Editing a minibinder against a Patescibacteria carbonic anhydrase

The target is a carbonic anhydrase from a Patescibacteria bacterium.

Target sequence: MTTYTCEYCERKKAEALAIFCMDYRFHDALHDYIKNTLGIKHYDRVAVAGAGKSLLETHHHPDYIVLKKQIDLSAKLHDIQKVIIVHHTDCGAYGGVKAFEDTEHEKTKHLHDMNNIAKVIQEEILPGIEIIQVFLNLNVEGNNKKIRAEVISK

Starting binder sequence: SKEIQEALEEIEKLVKKDFLAGAEEFIKFLSELSKDPKIPYKDDRNFAENLRKDLERVVKKAEEEGDYEEALELVLDMLKVSKRQFN

Predicted starting complex, target first:
């Protein structure tokens, strides 16, 4: 048998918490974007179906409770300075692209929800925390699909 | 829409005045929203249906236990999230 070893980071603080969907298709691109474009090297990660959608539930809803707890712990234990809300196209929790009239209609729904999720975090969970909203879309060129990450102003 | 916001505000007033009457109107309204083709996003119609089911459970528990204080807090929270969802 073999063992695996690698470098261990001793850092206790994280710059941010990223809340994104469990959908594996976007994970590598998102990590690269957060690290190399947003310049955030150390961040906590919460991957759940629908990303921040759970925060739009009532306060007694199990999904709300679980996600809120992760946010609280990330802040308490790692002193995060930002929360990154990441939604993506063709999200199964929203019914995929087929649940929408077109891709612009789909994007509008996600952006509206992300704005409300940001307000819930800033007003009810971590007062005044900086929120970064990211939408992950697809550009299709011939047989190629490429992920396009977009920071949403506010 | 503005019509939905106005209905939710009237339901909220009734819930505070007469909990069971208000909750019954809220259940009826959510049922209408869950089936309303004018609501463009399926996710919003699903939200209404799921919340209706939760609301029915909350009301039933309150009646069985005779405890309306916690139920009122839950229903007011349900109204808050509904106003946000359909804004």
């Amino acid at each position: 048998m073999t063992t695996y070893t690698c470098e261990y980071c001793e850092r206790k603080k994280a710059e941010a918490l990223a809340i994104f969907c469990m959908d594996y298709r976007f994970h590598d691109a998102l990590h690269d974007y957060i690290k190399n474009t947003l310049g955030i090297k150390h961040y906590d990660r919460v991957a759940v179906a629908g990303a921040g959608k759970s925060l739009l539930e009532t306060h007694h809803h199990p999904d709300y409770i679980v996600l809120k707890k992760q946010i609280d712990l990330s802040a308490k234990l790692h002193d995060i300075q930002k929360v990154i809300i990441v939604h993506h196209t063709d999200c199964g929790a929203y019914g995929g692209v087929k649940a929408f009239e077109d891709t612009e209609h789909e994007k509008t729904k996600h952006l509206h929800d992300m704005n409300n999720i940001a307000k819930v975090i800033q007003e009810e969970i971590l007062p005044g925390i900086e929120i970064i909203q990211v939408f992950l879309n697809l550009n299709v060129e011939g047989n190629n699909k490429k992920i396009r990450a977009e920071v949403i102003s506010k | 829409s503005k019509e939905i916001q106005e209905a939710l505000e009237e339901i909220e007033k009734l819930v505070k005045k007469d909990f069971l009457a208000g909750a019954e109107e809220f259940i009826k309204f959510l049922s209408e929203l869950s089936k309303d083709p004018k609501i463009p996003y399926k996710d919003d119609r699903n939200f209404a249906e799921n919340l209706r089911k939760d609301l029915e459970r909350v009301v039933k528990k309150a009646e069985e236990e005779g405890d309306y204080e916690e139920a009122l807090e839950l229903v007011l929270d349900m109204l808050k999230v509904s106003k946000r969802q359909f804004n």

Every structure here is computed, and every verdict on binding comes from a prediction about the interface rather than a measurement.

Problem. Each trial is compared with the reference, the best design so far, which at first is the starting binder. Its D43, in helix 3, forms salt bridges with the target's K53 and K109, rests against Y94 and K109, and lies near the like charge of D113. Would D43L be expected to hurt the binder's grip?

Solution. Yes, predicted binding weakens greatly. Leucine touches the target's K53 and Y94, but the salt bridges are gone, and farther off the binder's R84 loses hold of the target's L56. Pairing with the lysines seems to be worth much more than any relief from repulsion by D113.

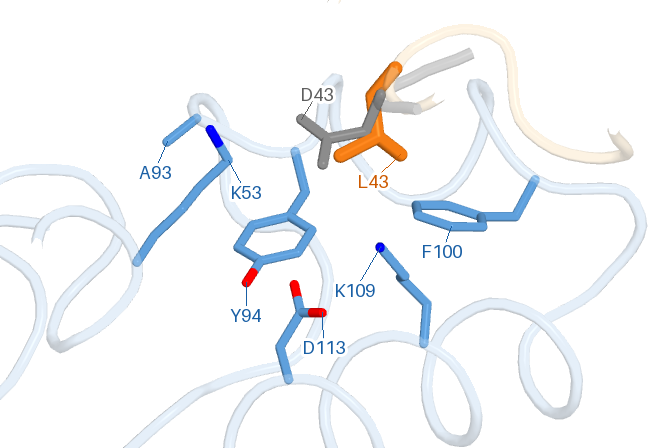
D43L near the target's K53, Y94, K109 and D113, with the old side chain gray, the new one orange and target residues blue. Each close-up shows one of several predicted models, with close polar atoms joined by dashes; the text follows the consensus of the predictions, so the two can differ.

Problem. The binder's R52, also in helix 3, has no lasting contact with the target. Is the R52A variant predicted to be the better binder?

Solution. No, it is predicted to be comparable, and the reference stays. Alanine makes no lasting contact either, so the long, charged side chain probably contributes little to the interface.

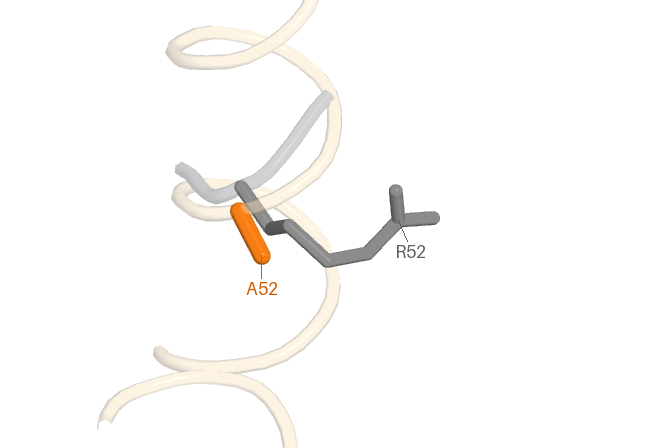
R52A, with no target residue close enough to be drawn.

Problem. From helix 4, the binder's R84 hydrogen-bonds to the backbone of the target's L56 and lies against L56, N116 and V120. In predicted binding, is R84H an improvement or a regression?

Solution. A large regression. The variant cannot be placed on the target with confidence, so it has no new contacts to interpret. Histidine is shorter and usually uncharged, and it probably cannot match arginine's combination of reach and a broad hydrogen-bonding tip.

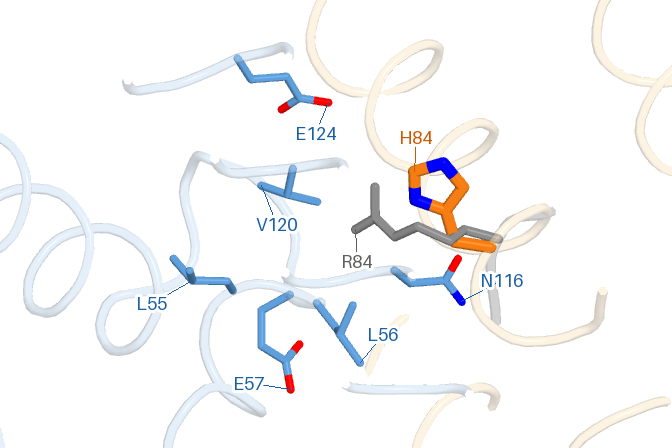
R84H with the target's L56, N116, V120 and E124.

Problem. Return to the binder's D43, which pairs with the target's K53 and K109 and leans on Y94. Does D43N count as a gain, a loss or neutral for predicted binding?

Solution. A large loss, and the model finds no reliable way to seat the binder. Asparagine keeps nearly the shape of aspartate and can still form hydrogen bonds, but it has no charge. Taken with the leucine result, this suggests that the negative charge is what the target's lysines need.

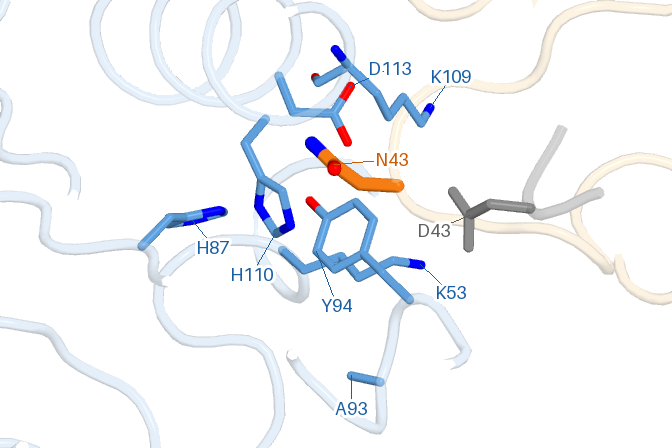
D43N, laid onto the earlier design's pose, near the target's K53, Y94, K109 and D113.

Problem. The binder's V81, in helix 4, sits against T58 in a target loop. Is the V81I variant predicted to retain less affinity than the reference?

Solution. Yes, it is predicted to retain less. Isoleucine keeps the contact with the target's T58 and also reaches E57. Its extra carbon may crowd the loop, though the contacts do not establish that. Touching more of the target need not make a better design.

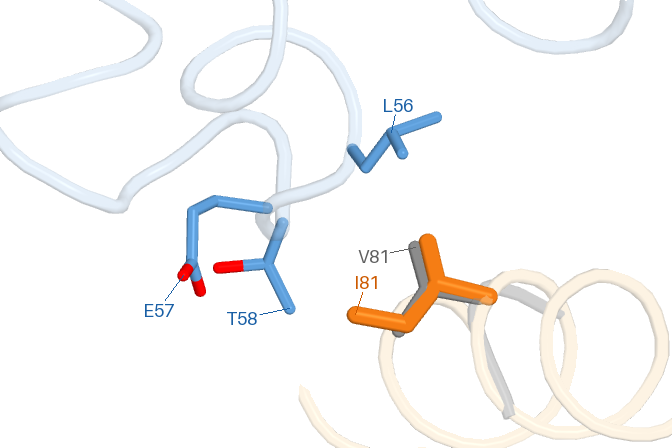
V81I beside the target's L56, E57 and T58.

Problem. In a binder loop, Y41 nestles against the target's F100, H105 and K109 and hydrogen-bonds to the backbone of H105. Does Y41D bring about stronger predicted binding?

Solution. No, predicted binding weakens sharply, and the binder's position on the target becomes uncertain. Tyrosine offers a broad ring for packing and a hydroxyl at its far end. A short, charged aspartate probably can neither cover this partly aromatic patch nor reach the backbone.

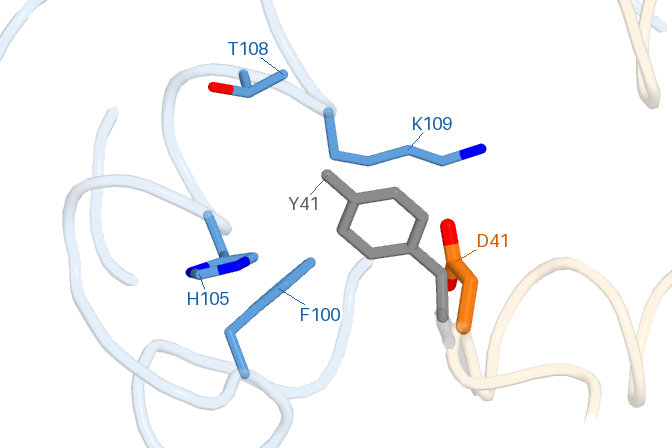
Y41D with the target's F100, H105, T108 and K109.

Problem. The binder's M78, in helix 4, only grazes the target's T58. Would M78A be expected to hurt the binder's grip?

Solution. No, it is predicted to improve it, and M78A is carried forward in the new reference. Alanine also just brushes the target's T58, so the contacts do not explain the gain. A small, helix-friendly side chain might let helix 4 settle more comfortably against the loop.

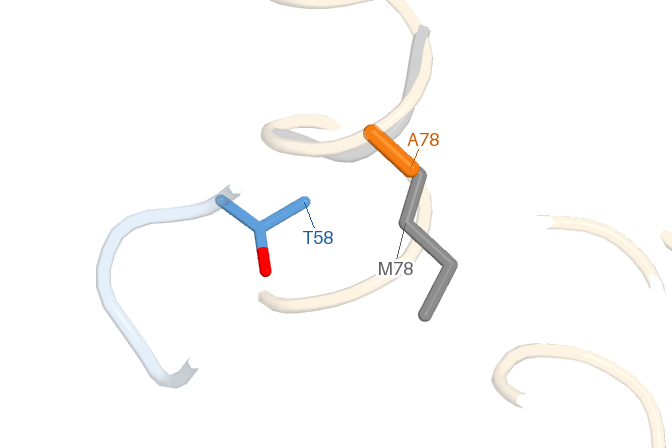
M78A beside the target's T58.

Problem. In this reference, the binder's R84 still lies along the target's L56, N116 and V120. Is the R84K variant predicted to be the better binder?

Solution. No, it is predicted to be far worse, with no dependable placement on the target. Lysine keeps the positive charge and much of the length, so those alone appear insufficient. Like histidine, it lacks arginine's flat guanidinium group, which can both pack and donate hydrogen bonds in several directions.

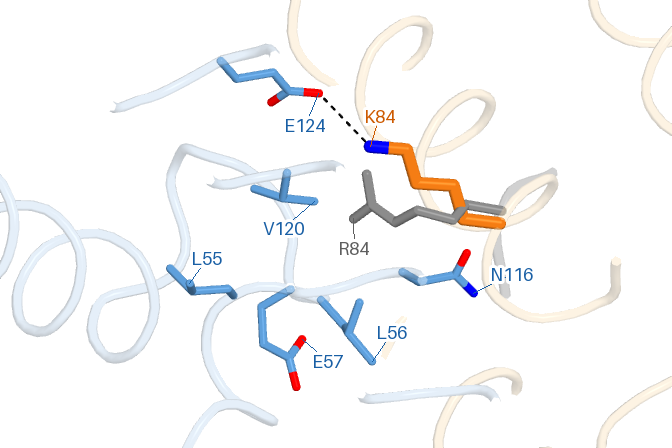
R84K with the target's L56, N116, V120 and E124.

Problem. Consider Y41D again, now in a binder carrying M78A. The tyrosine still contacts the target's F100, H105 and K109 and bonds to the H105 backbone. Is the edit a predicted improvement or regression here?

Solution. Again a large regression. This time the contacts can be read: aspartate touches the target's K109 and forms a salt bridge with it, but loses F100 and H105, while the binder's D43 slips off the target's Y94. The added charge pair apparently cannot replace the ring's packing and the backbone hydrogen bond.

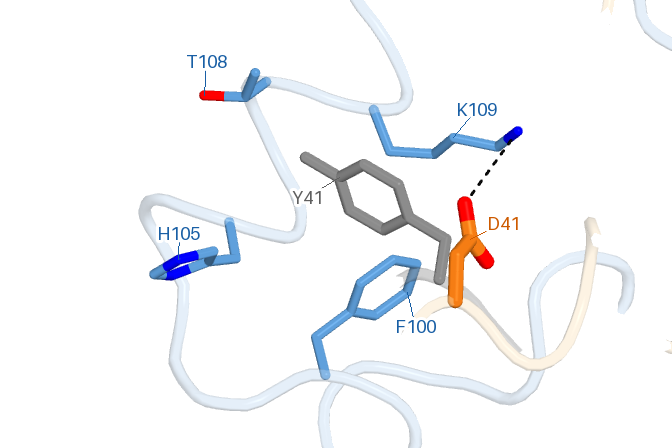
Y41D in the M78A binder, with the target's F100, H105, T108 and K109.

Problem. The binder's A71, in helix 4, makes no persistent contact with the target. Does A71G count as a gain, a loss or neutral for predicted binding?

Solution. A gain, and A71G joins M78A in the reference. Glycine makes no persistent contact either, so the interface offers no explanation. Glycine usually destabilizes helices, and although it might allow a useful adjustment of helix 4 here, that is only a guess.

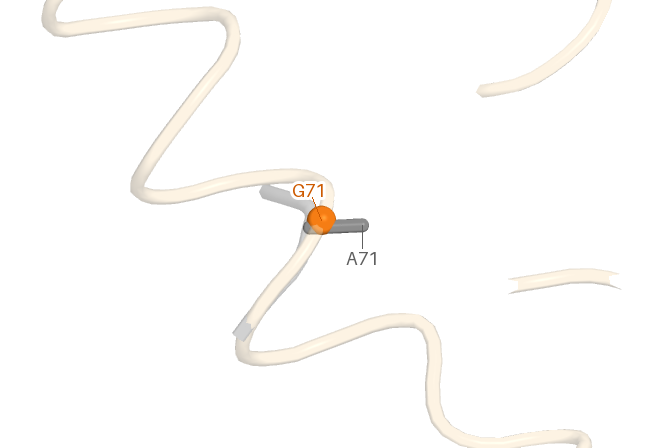
A71G, with no target residue near enough to be drawn.

Problem. Near the end of helix 4, the binder's Q85 lightly brushes the target's L56, K109 and H112. Is the Q85H variant predicted to retain less affinity than the reference?

Solution. Yes, predicted affinity falls. Histidine grazes only the target's H112, and the neighboring binder residue R84 rearranges. It gives up its packing and hydrogen bond with the target's L56, gaining a backbone hydrogen bond with N116, contact with V120 and a salt bridge with E124. The ring may be nudging this key arginine into a less favorable position.

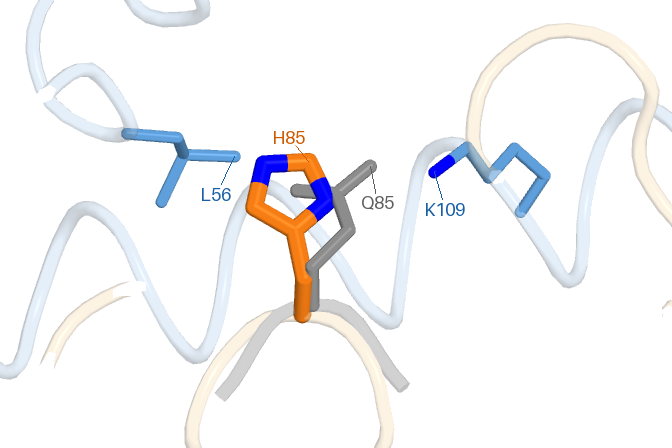
Q85H near the target's L56 and K109.

Problem. The binder's D54, in helix 3, makes only glancing contact with the target's H61. Does D54E bring about stronger predicted binding?

Solution. No, predicted binding about matches the reference, and the edit is not kept. The longer glutamate hydrogen-bonds to the target's T58 and H60 and rests on H60. It also approaches the negative charge of the target's E57, with which the binder's V81 loses the contact it has in this reference. The benefits and costs plausibly cancel.

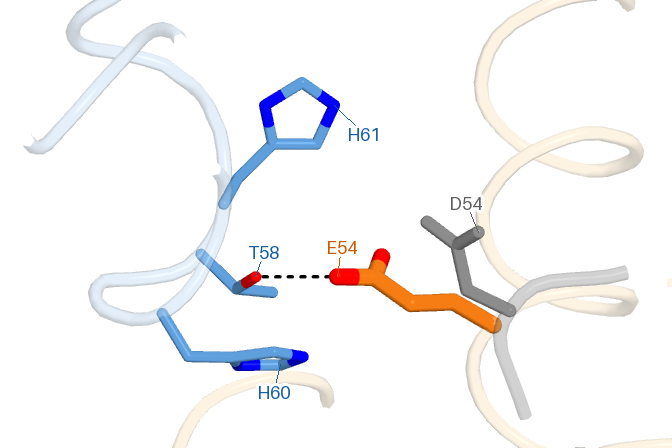
D54E beside the target's T58, H60 and H61.

Problem. The binder's K80, in helix 4, forms a salt bridge with the target's E124. Would K80P be expected to hurt the binder's grip?

Solution. Yes, it is predicted to weaken binding. Proline has no lasting contact with the target, although the binder's L74 picks up contact with the target's T58. The edit both removes a charge pair and puts a helix-disrupting residue into a contact helix. Either could cause the loss, and this trial cannot separate them.

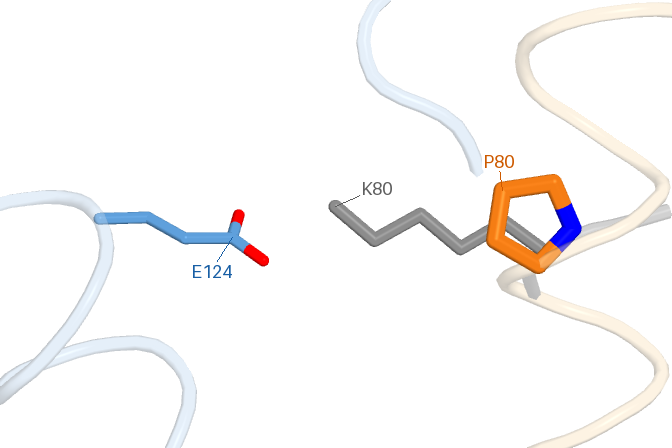
K80P with the target's E124.

Problem. The binder's L74, in helix 4, leans against H60 in the target's loop. Is the L74M variant predicted to be the better binder?

Solution. No, it is predicted to be comparable, so leucine stays. Methionine rests against the target's H60 as leucine does. The two are nonpolar and similar in size, and they seem to do the same job here.

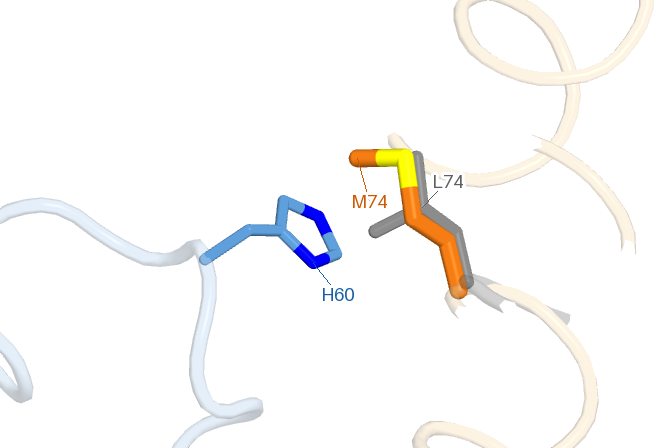
L74M beside the target's H60.

Problem. Stay with the binder's L74 and its contact with the target's H60. In predicted binding, is L74H an improvement or a regression?

Solution. An improvement, and L74H is carried forward. Histidine keeps the contact with the target's H60, and the binder's E73 now hydrogen-bonds to that residue too. Elsewhere the binder's R84 gains contact with the target's V120, while V81 loses contact with the target's E57. Since methionine brings no gain, a polar ring may suit this histidine-rich loop better than a nonpolar chain, perhaps by helping E73 into place.

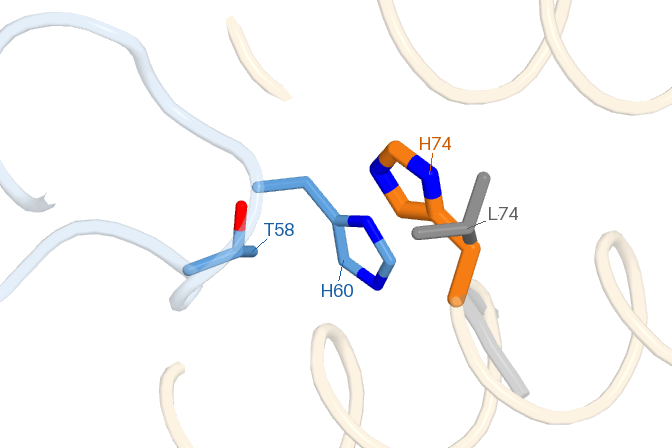
L74H beside the target's T58 and H60.

The best design overall carries M78A, A71G and L74H, all in helix 4. It is predicted to bind far better than the starting binder, and its interface is modelled with confidence.

Final binder sequence: SKEIQEALEEIEKLVKKDFLAGAEEFIKFLSELSKDPKIPYKDDRNFAENLRKDLERVVKKAEEEGDYEEGLEHVLDALKVSKRQFN

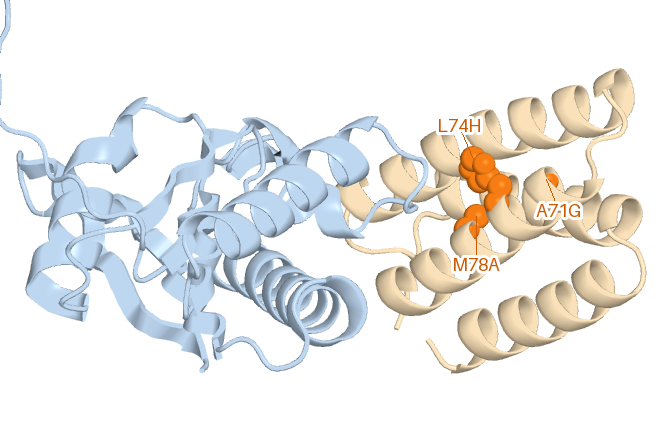
The whole final complex, with the target pale blue, the binder pale orange and the side chains that differ from the start as orange spheres.

What does this target want from a binder? The predictions favor tyrosine at binder position 41, covering the target's F100, H105 and K109, and a negative charge at 43, facing K53 and K109. They favor arginine at 84, along the target's L56, N116 and V120, where even lysine is no substitute. Every replacement tried at these positions brings a large predicted loss.

Along helix 4, the predictions favor histidine at 74 against the target's H60, a compact valine at 81 against T58, lysine at 80 opposite E124, and glutamine over histidine at 85. They also prefer glycine at 71 and alanine at 78, for reasons the contacts leave open. The binder's D44 pairs with the target's K109, E73 and D77 hold the T58 to H60 loop, and N87 makes a backbone hydrogen bond with H112, but none of these is tested by an edit.

The predictions argue against neutralizing position 43, trading the ring at 41 for a salt bridge, adding bulk at 81, putting proline at 80, and replacing or displacing the binder's R84.